Student: The target is a DUF1772 domain-containing protein from Mizuhopecten yessoensis.

Target sequence: MEKEMVGEICKVSATAFCGLFAGSALGSNYTTMPALMKIEDTSALRVGWKHHFLLGAKMMPCLALGSMLSGGVACYLDNTDAKYYWLAGAGCMAFILPYTKAVMLSDIHKLLKDDVIEERGADWVRENINTWDKRHFVRSMASTVGFGIFLYALYNRK

Starting minibinder: DEEDDEDEFEEIEEEFKEEAKKLLKILEKILKKVMKKSKGGNPEDKELLILLKILILYAMYFIFF

Modelled complex:
Amino acid sequence: MEKEMVGEICKVSATAFCGLFAGSALGSNYTTMPALMKIEDTSALRVGWKHHFLLGAKMMPCLALGSMLSGGVACYLDNTDAKYYWLAGAGCMAFILPYTKAVMLSDIHKLLKDDVIEERGADWVRENINTWDKRHFVRSMASTVGFGIFLYALYNRK
Amino acid sequence: DEEDDEDEFEEIEEEFKEEAKKLLKILEKILKKVMKKSKGGNPEDKELLILLKILILYAMYFIFF
């Protein structure tokens, strides 16, 4: 009874955390970043991007961790073939961490330096903020795929 | 101040690290209770807590190096 309740809570939690991650990430790609990129002053654009990034850095890792921990528990406790859907969804969320470190983090650190425009030029900064948005979209797609997998598993749970 | 933004990012990373450590400590307490109550615990429960510990360490590694 206790394990069955924990398993069900984890299935719902994994799906909820993943959906919140995917919604927030797509919101960045489809609303926040297009709005910021309309700013013609690159210094103002960088300040806007910086705060968007730093606020996201507080929330998004927590959502990803919550989803992948809950999904891992759901997978382990599931005694049916459906366990592999929980594994796949948790894997999508787990992928985001090494992807961010390997693909995004170096350029993020460069963009966070206060003298980046002076050192690298306004064109470089604007292009690399745009590149960050495109690389972030990969995270958005990974979480959306994970969300779809979790939703399918949740709808078909018995 | 050219390093303020990186300092803020590092502070955010440290806050997440501290919360992950708290979660890990809670899981270790739960594991110890399970082992004590079940005289070595149900193997399934022990494996689950070890899995959770590994996943938390995985996340900490990729966020913090």

Every structure and binding outcome here is predicted, and none is measured. What happens when the binder changes glutamate 3 to glutamine, isoleucine 12 to histidine and isoleucine 56 to leucine?

Tutor: Predicted affinity is lower, so the starting design remains the incumbent. Its Ile12, in the first helix, rests against the target's Leu54, Ala57 and Lys58, while Ile56 meets target Leu69 and Glu3 grazes target Asp114. Polar histidine may suit that greasy patch poorly, but the mutant has no reliable placement to inspect.

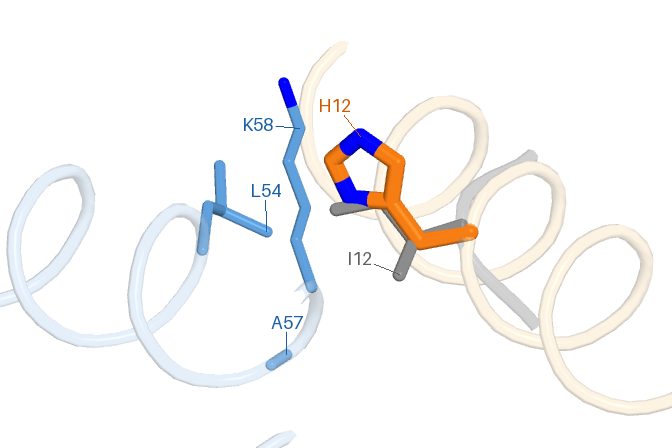
Isoleucine 12 to histidine near target Leu54, Ala57 and Lys58, with the old side chain gray, the new orange and the target blue. Each close-up shows one of several predicted models, with close polar atoms joined by dashes; the text goes by what most predictions agree on, which may be fewer bonds.

Student: What about glutamate 2 to serine, phenylalanine 9 to isoleucine and leucine 48 to tyrosine?

Tutor: The calculation disfavors them, and the pose becomes uncertain. Binder Phe9 normally lies among the target's Phe53, Ala57, Leu105, His109 and Leu112, a space isoleucine may underfill. Yet Glu2 hydrogen-bonds to target Asp114 and Leu48 meets target Val73 and Tyr76, so any substitution could matter.

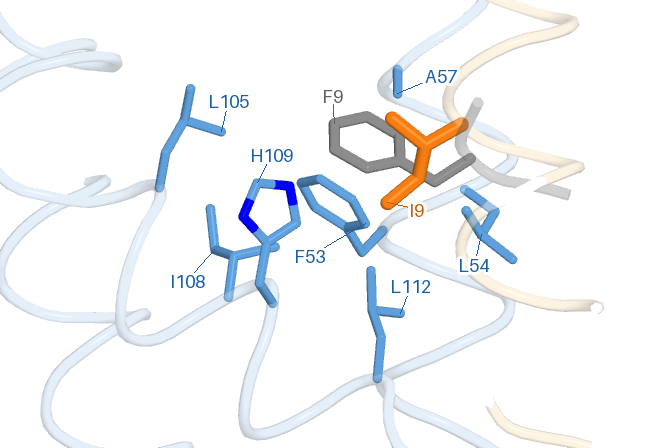
Phenylalanine 9 to isoleucine among target Phe53, Leu105, His109 and Leu112.

Student: And isoleucine 12 to phenylalanine with glutamate 44 to aspartate?

Tutor: That is a predicted loss, with no dependable pose. A ring might crowd binder position 12, while shortening Glu44, in the second helix, might strain its salt bridge to target Lys3.

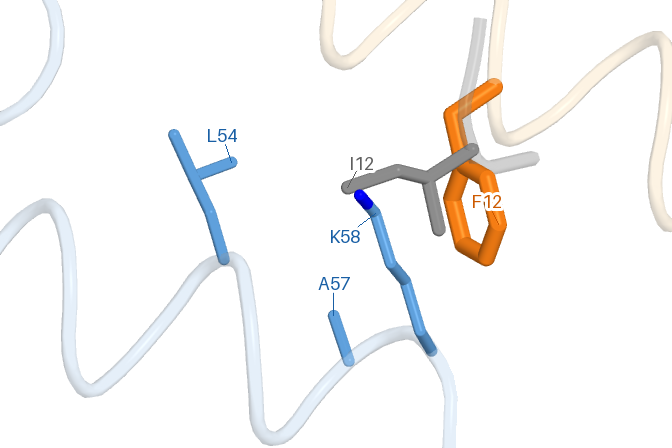
Isoleucine 12 to phenylalanine beside target Leu54, Ala57 and Lys58.

Student: Suppose we take isoleucine 12 to leucine, aspartate 45 to tryptophan and leucine 51 to valine?

Tutor: The mutant is less likely to bind, by the model, which cannot place it reliably. Tryptophan removes the charge pairing binder Asp45 with target Lys3; Leu51 only skims the target. Replacing Ile12 keeps accompanying losses, but never as the sole substitution.

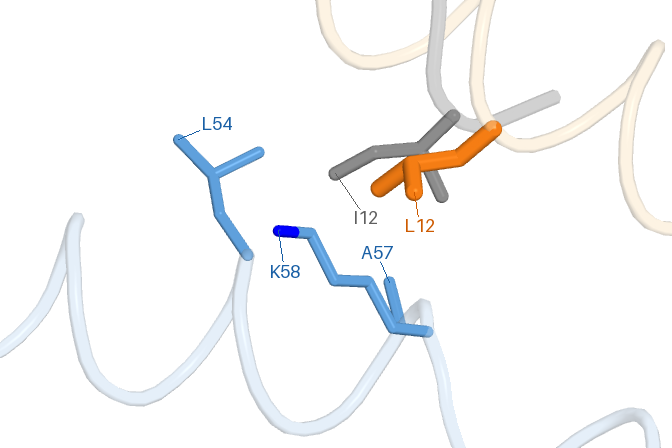
Isoleucine 12 to leucine beside target Leu54, Ala57 and Lys58.

Student: How do aspartate 5 to serine and leucine 55 to isoleucine fare?

Tutor: Predicted affinity is higher, making this the incumbent. Binder Asp5 forms salt bridges with target Arg46 and Lys50 but sits near the like-charged Asp114. Serine gives up those bridges and hydrogen-bonds to Asp114, plausibly relieving repulsion. Binder Ile55 also adds target Met68 to its Leu69 contact, so either substitution may be responsible.

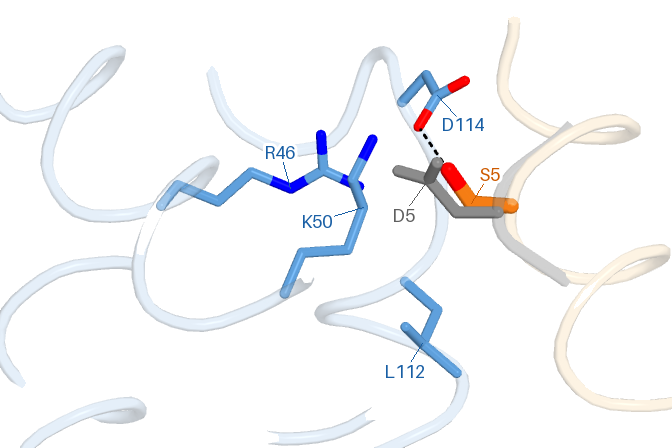
Aspartate 5 to serine amid target Arg46, Lys50, Leu112 and Asp114.

Student: What does valine 34 to lysine do?

Tutor: It is computed to be favorable and is carried forward. Neither side chain, on the binder's first helix, touches the target consistently, so contacts don't explain this. Lysine may simply suit the helix better.

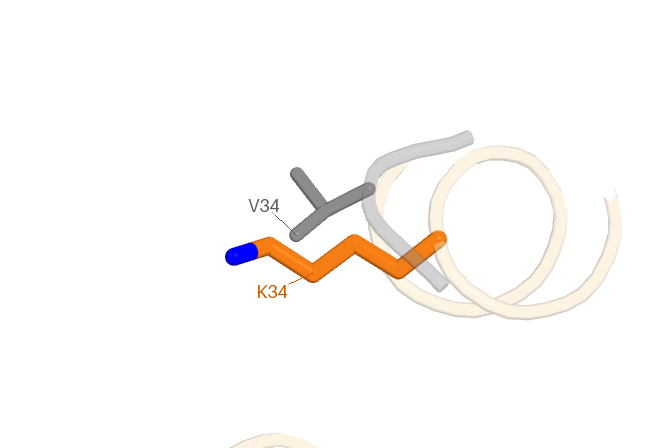
Valine 34 to lysine, with the old binder laid onto the new pose and no target residue close enough to draw.

Student: And alanine 59 to isoleucine?

Tutor: Predicted affinity is about the same, so alanine stays. Isoleucine presses against target Leu65, Met68 and Leu97, which alanine only brushes, but binder Tyr58 loses target Pro98. The effects may cancel.

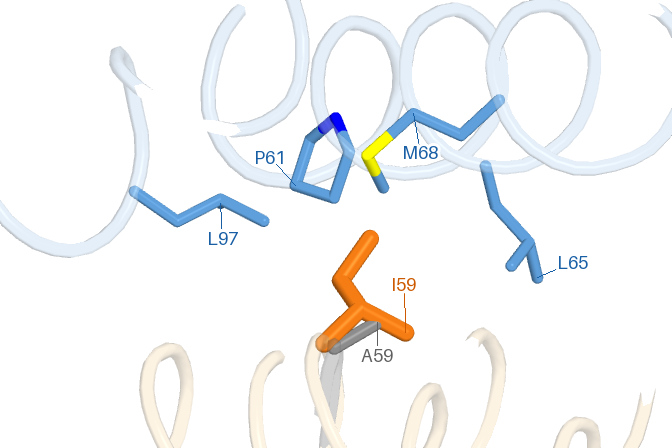
Alanine 59 to isoleucine near target Leu65, Met68 and Leu97.

Student: What of tyrosine 58 to methionine, isoleucine 63 to tyrosine and phenylalanine 65 to valine?

Tutor: Together they are computed to be unfavorable and are dropped. Binder Tyr58 hydrogen-bonds to the backbone of target Ala94 and lies against Leu97 and Pro98; methionine has no hydroxyl and hardly reaches Leu97. In the binder's tail, Val65 trades target Phe21 and Pro61 for Phe53, while Tyr63 bonds to target Ala57's backbone. The new contacts apparently fail to compensate.

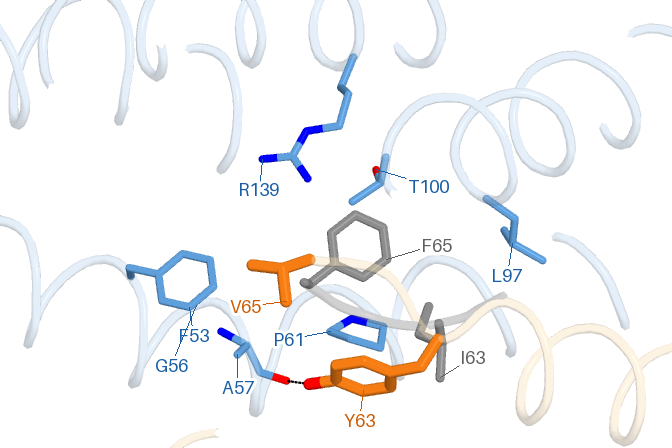
Phenylalanine 65 to valine and isoleucine 63 to tyrosine near target Phe53, Ala57, Pro61 and Arg139.

Student: How about asparagine 42 to tryptophan, aspartate 45 to tyrosine and glutamate 47 to methionine?

Tutor: The calculation is indifferent, and the incumbent stands. Binder position 45 loses its salt bridge to target Lys3, and position 47 its hydrogen bond to target Tyr76. However, Trp42 leans on Lys3, Met47 still touches Tyr76, and binder Lys34 pairs with target Glu2. Those polar links seem replaceable.

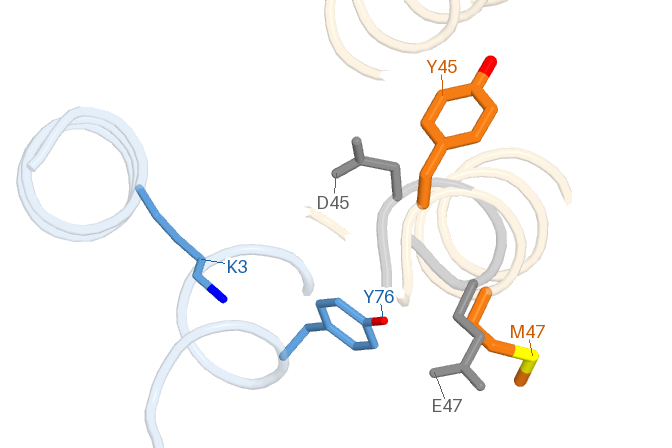
Glutamate 47 to methionine and aspartate 45 to tyrosine near target Lys3 and Tyr76.

Student: What comes of aspartate 4 to serine, glutamate 8 to glutamine and phenylalanine 9 to tyrosine?

Tutor: A predicted gain, and a new incumbent. Binder Ser4 removes another negative charge near target Asp114, and Ser5 gains a backbone hydrogen bond to it. Gln8 keeps target Leu54, and Tyr9 keeps phenylalanine's neighbors. Reduced repulsion is a reasonable reading, though no substitution is isolated.

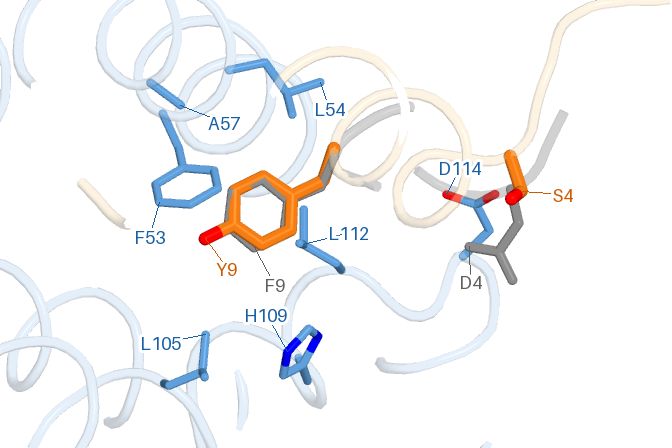
Phenylalanine 9 to tyrosine and aspartate 4 to serine near target Phe53, His109, Leu112 and Asp114.

Student: And glutamate 6 to tyrosine, glycine 41 to glutamate and leucine 48 to isoleucine?

Tutor: This mutant is disfavored by the calculation and set aside. Binder Tyr6 reaches target His109 but forfeits glutamate's salt bridge to Lys113. Binder Ile48 trades target Val73 for Leu77, and Glu44 loses its backbone bond to target Tyr76. Loop position 41 makes no lasting contact either way.

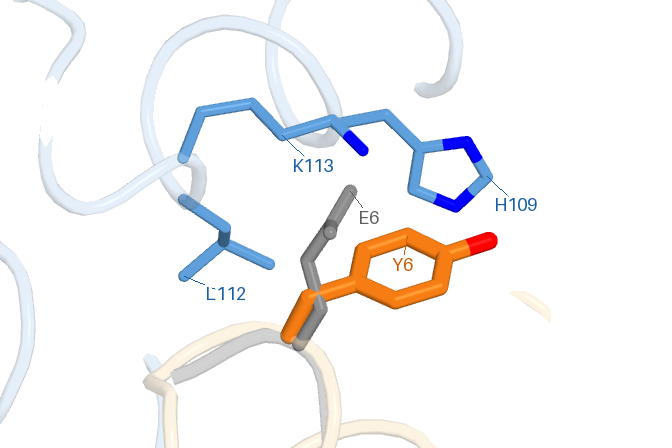
Glutamate 6 to tyrosine beside target His109, Leu112 and Lys113.

Student: What about glutamate 19 to methionine, leucine 52 to methionine and tyrosine 61 to phenylalanine?

Tutor: By the model, this mutant is more likely to bind, and it becomes the incumbent. Binder Met52 spans target Leu69 and Val73, where leucine reaches only Leu69. Met19 newly skims target Cys62 and Leu65, and position 61 still grazes target Lys101. Flexible nonpolar chains may fit this greasy face well, but the credit cannot be divided.

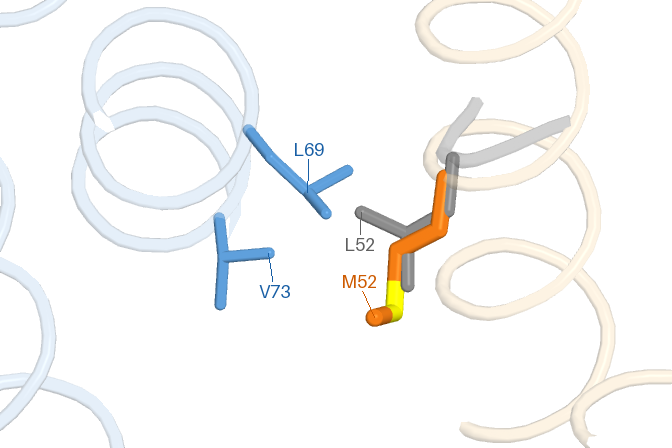
Leucine 52 to methionine beside target Leu69 and Val73.

Student: Suppose we change alanine 59 to tyrosine and phenylalanine 65 to threonine?

Tutor: Predicted affinity is far lower, so neither is kept. Binder Phe65 lies against target Gly56, Ala57, Met60, Pro61 and Arg139; threonine leaves them to hydrogen-bond with Lys101. Binder Ile63 and Phe64 lose contacts too. Although Tyr59 gains packing and a bond to target Pro61's backbone, its bulk, the missing ring at 65, or both may displace the tail.

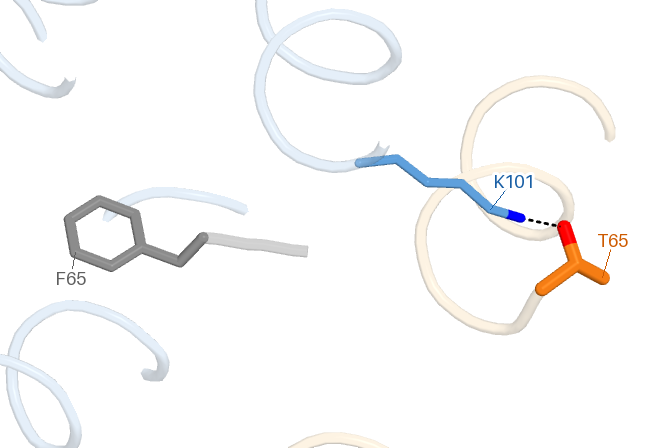
Phenylalanine 65 to threonine near target Lys101, with the old binder laid onto the new pose.

Student: What happens with glutamate 6 to proline, asparagine 42 to glutamine and leucine 51 to valine?

Tutor: The predicted loss is large, and the incumbent holds. Binder Pro6 still touches target Leu112 and Lys113 but cannot form the salt bridge. Lacking a backbone amide hydrogen, it may also disturb the helix, and neighboring Ser5 loses its backbone bond to target Asp114. Val51 withdraws from target Tyr76, and Gln42 from target Lys3.

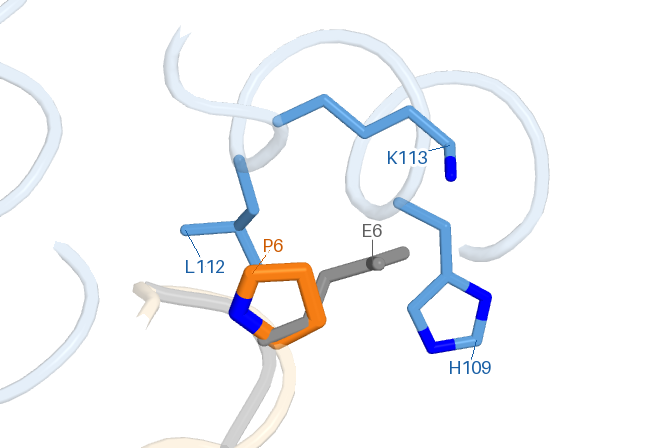
Glutamate 6 to proline beside target His109, Leu112 and Lys113.

Student: And lysine 46 to isoleucine with leucine 48 to isoleucine?

Tutor: Predicted affinity barely moves, so neither is adopted. Binder position 46 has no persistent target contact. Ile48 retains target Val73 and Tyr76 and adds Leu77, while binder Leu51 shifts from target Tyr76 to Gly72. Either branched hydrophobe seems acceptable at 48.

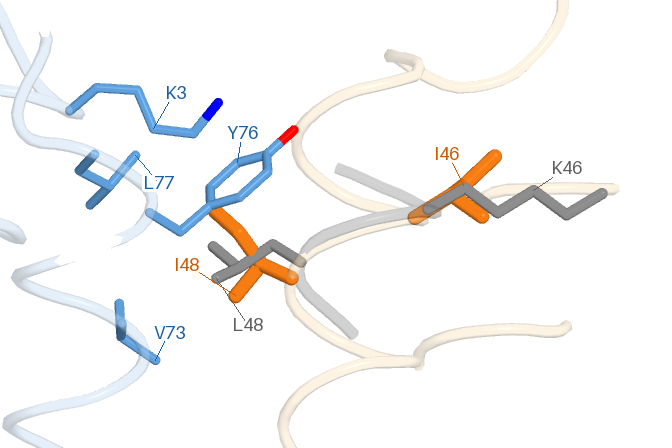
Leucine 48 to isoleucine and lysine 46 to isoleucine, with target Lys3, Val73, Tyr76 and Leu77.

Student: What does glutamate 6 to tyrosine do alone?

Tutor: It is computed to be unfavorable, so glutamate stays. Tyrosine touches target His109 but abandons Leu112 and the Lys113 salt bridge. Every replacement at binder position 6 loses that bridge, suggesting the charge matters.

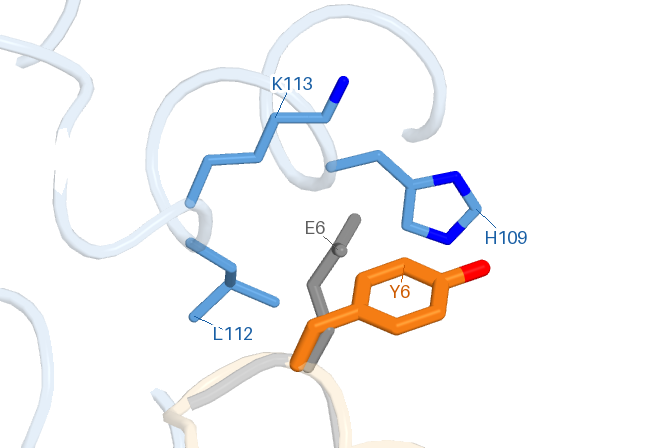
Glutamate 6 to tyrosine near target His109, Leu112 and Lys113.

Student: How about glutamine 8 to isoleucine, aspartate 45 to glutamine and leucine 48 to glutamate?

Tutor: The calculation strongly disfavors them and finds no trustworthy pose. Binder Glu48 would put a charge where leucine meets target Val73 and Tyr76, which is probably costly. Still, Gln45 cannot form the salt bridge to target Lys3, and Ile8 alters a contact with target Leu54, so blame is uncertain.

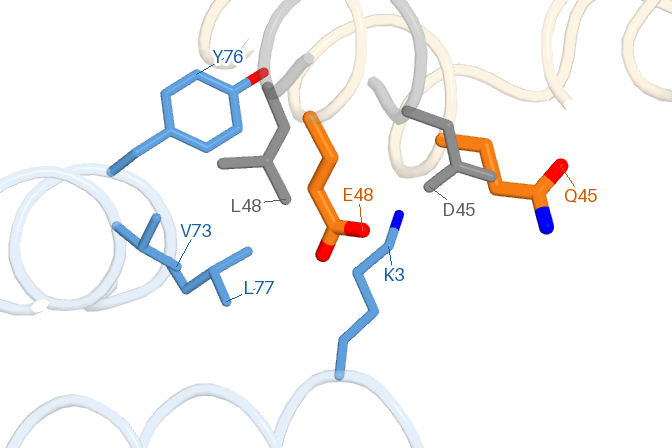
Leucine 48 to glutamate and aspartate 45 to glutamine, laid onto the earlier pose near target Lys3, Val73 and Tyr76.

Student: And glutamate 44 to aspartate with phenylalanine 65 to tyrosine?

Tutor: The model sees little difference, and the incumbent remains. Binder Asp44 loses the salt bridge to target Lys3 but bonds through its backbone to target Tyr76. Tyr65 occupies much the same site as phenylalanine, exchanging target Pro61 for Phe53 and His136. Either ring appears to serve.

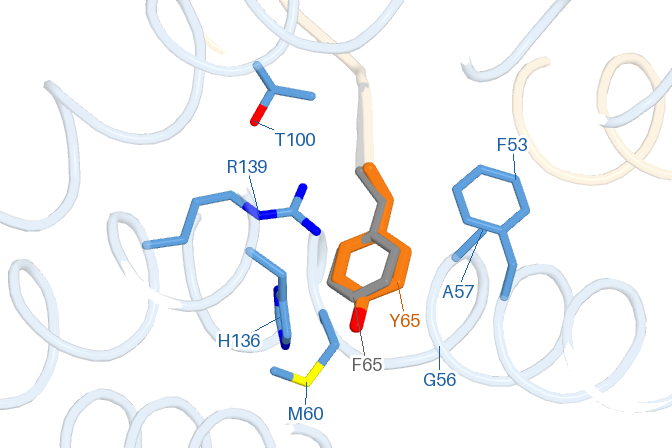
Phenylalanine 65 to tyrosine among target Phe53, Met60, His136 and Arg139.

Student: Which design comes out best overall?

Tutor: The incumbent, with predicted affinity far above the starting design's and a confidently modelled interface. It carries Ser4, Ser5, Gln8, Tyr9, Met19, Lys34, Met52, Ile55 and Phe61.

Final sequence: DEESSEDQYEEIEEEFKEMAKKLLKILEKILKKKMKKSKGGNPEDKELLILMKIIILYAMFFIFF

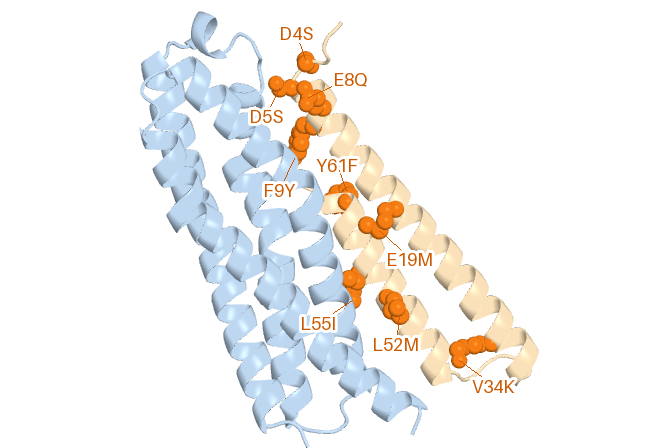
The final complex, with the target pale blue, the binder pale orange and side chains that differ from the start as orange spheres.

Student: So what does this target want from a binder?

Tutor: The predictions favor broad hydrophobic contact with polar links at its edges, though grouped substitutions leave most individual preferences tentative. On the binder's first helix, they favor an aromatic ring at 9 between target Phe53 and His109, with Ile12 against target Leu54 and Ala57. Phe16, never varied, covers target Pro61, Cys62 and Leu65. Small neutral residues suit binder positions 4 and 5 near target Asp114, while Glu6 pairs with target Lys113.

On the second helix, they favor nonpolar residues at 48, 52 and 55 along target Met68, Leu69, Val73 and Tyr76, plus Tyr58 bonded to target Ala94's backbone. Binder Phe62 rests on target Leu97 and Pro98, and position 65 does best with a ring near target Met60 and Arg139. Lysine is favored at binder position 34 despite making no consistent contact.

The predictions argue against acids beside target Asp114, tyrosine or proline at binder position 6, a charge at 48, and small residues replacing the rings at 9 and 65.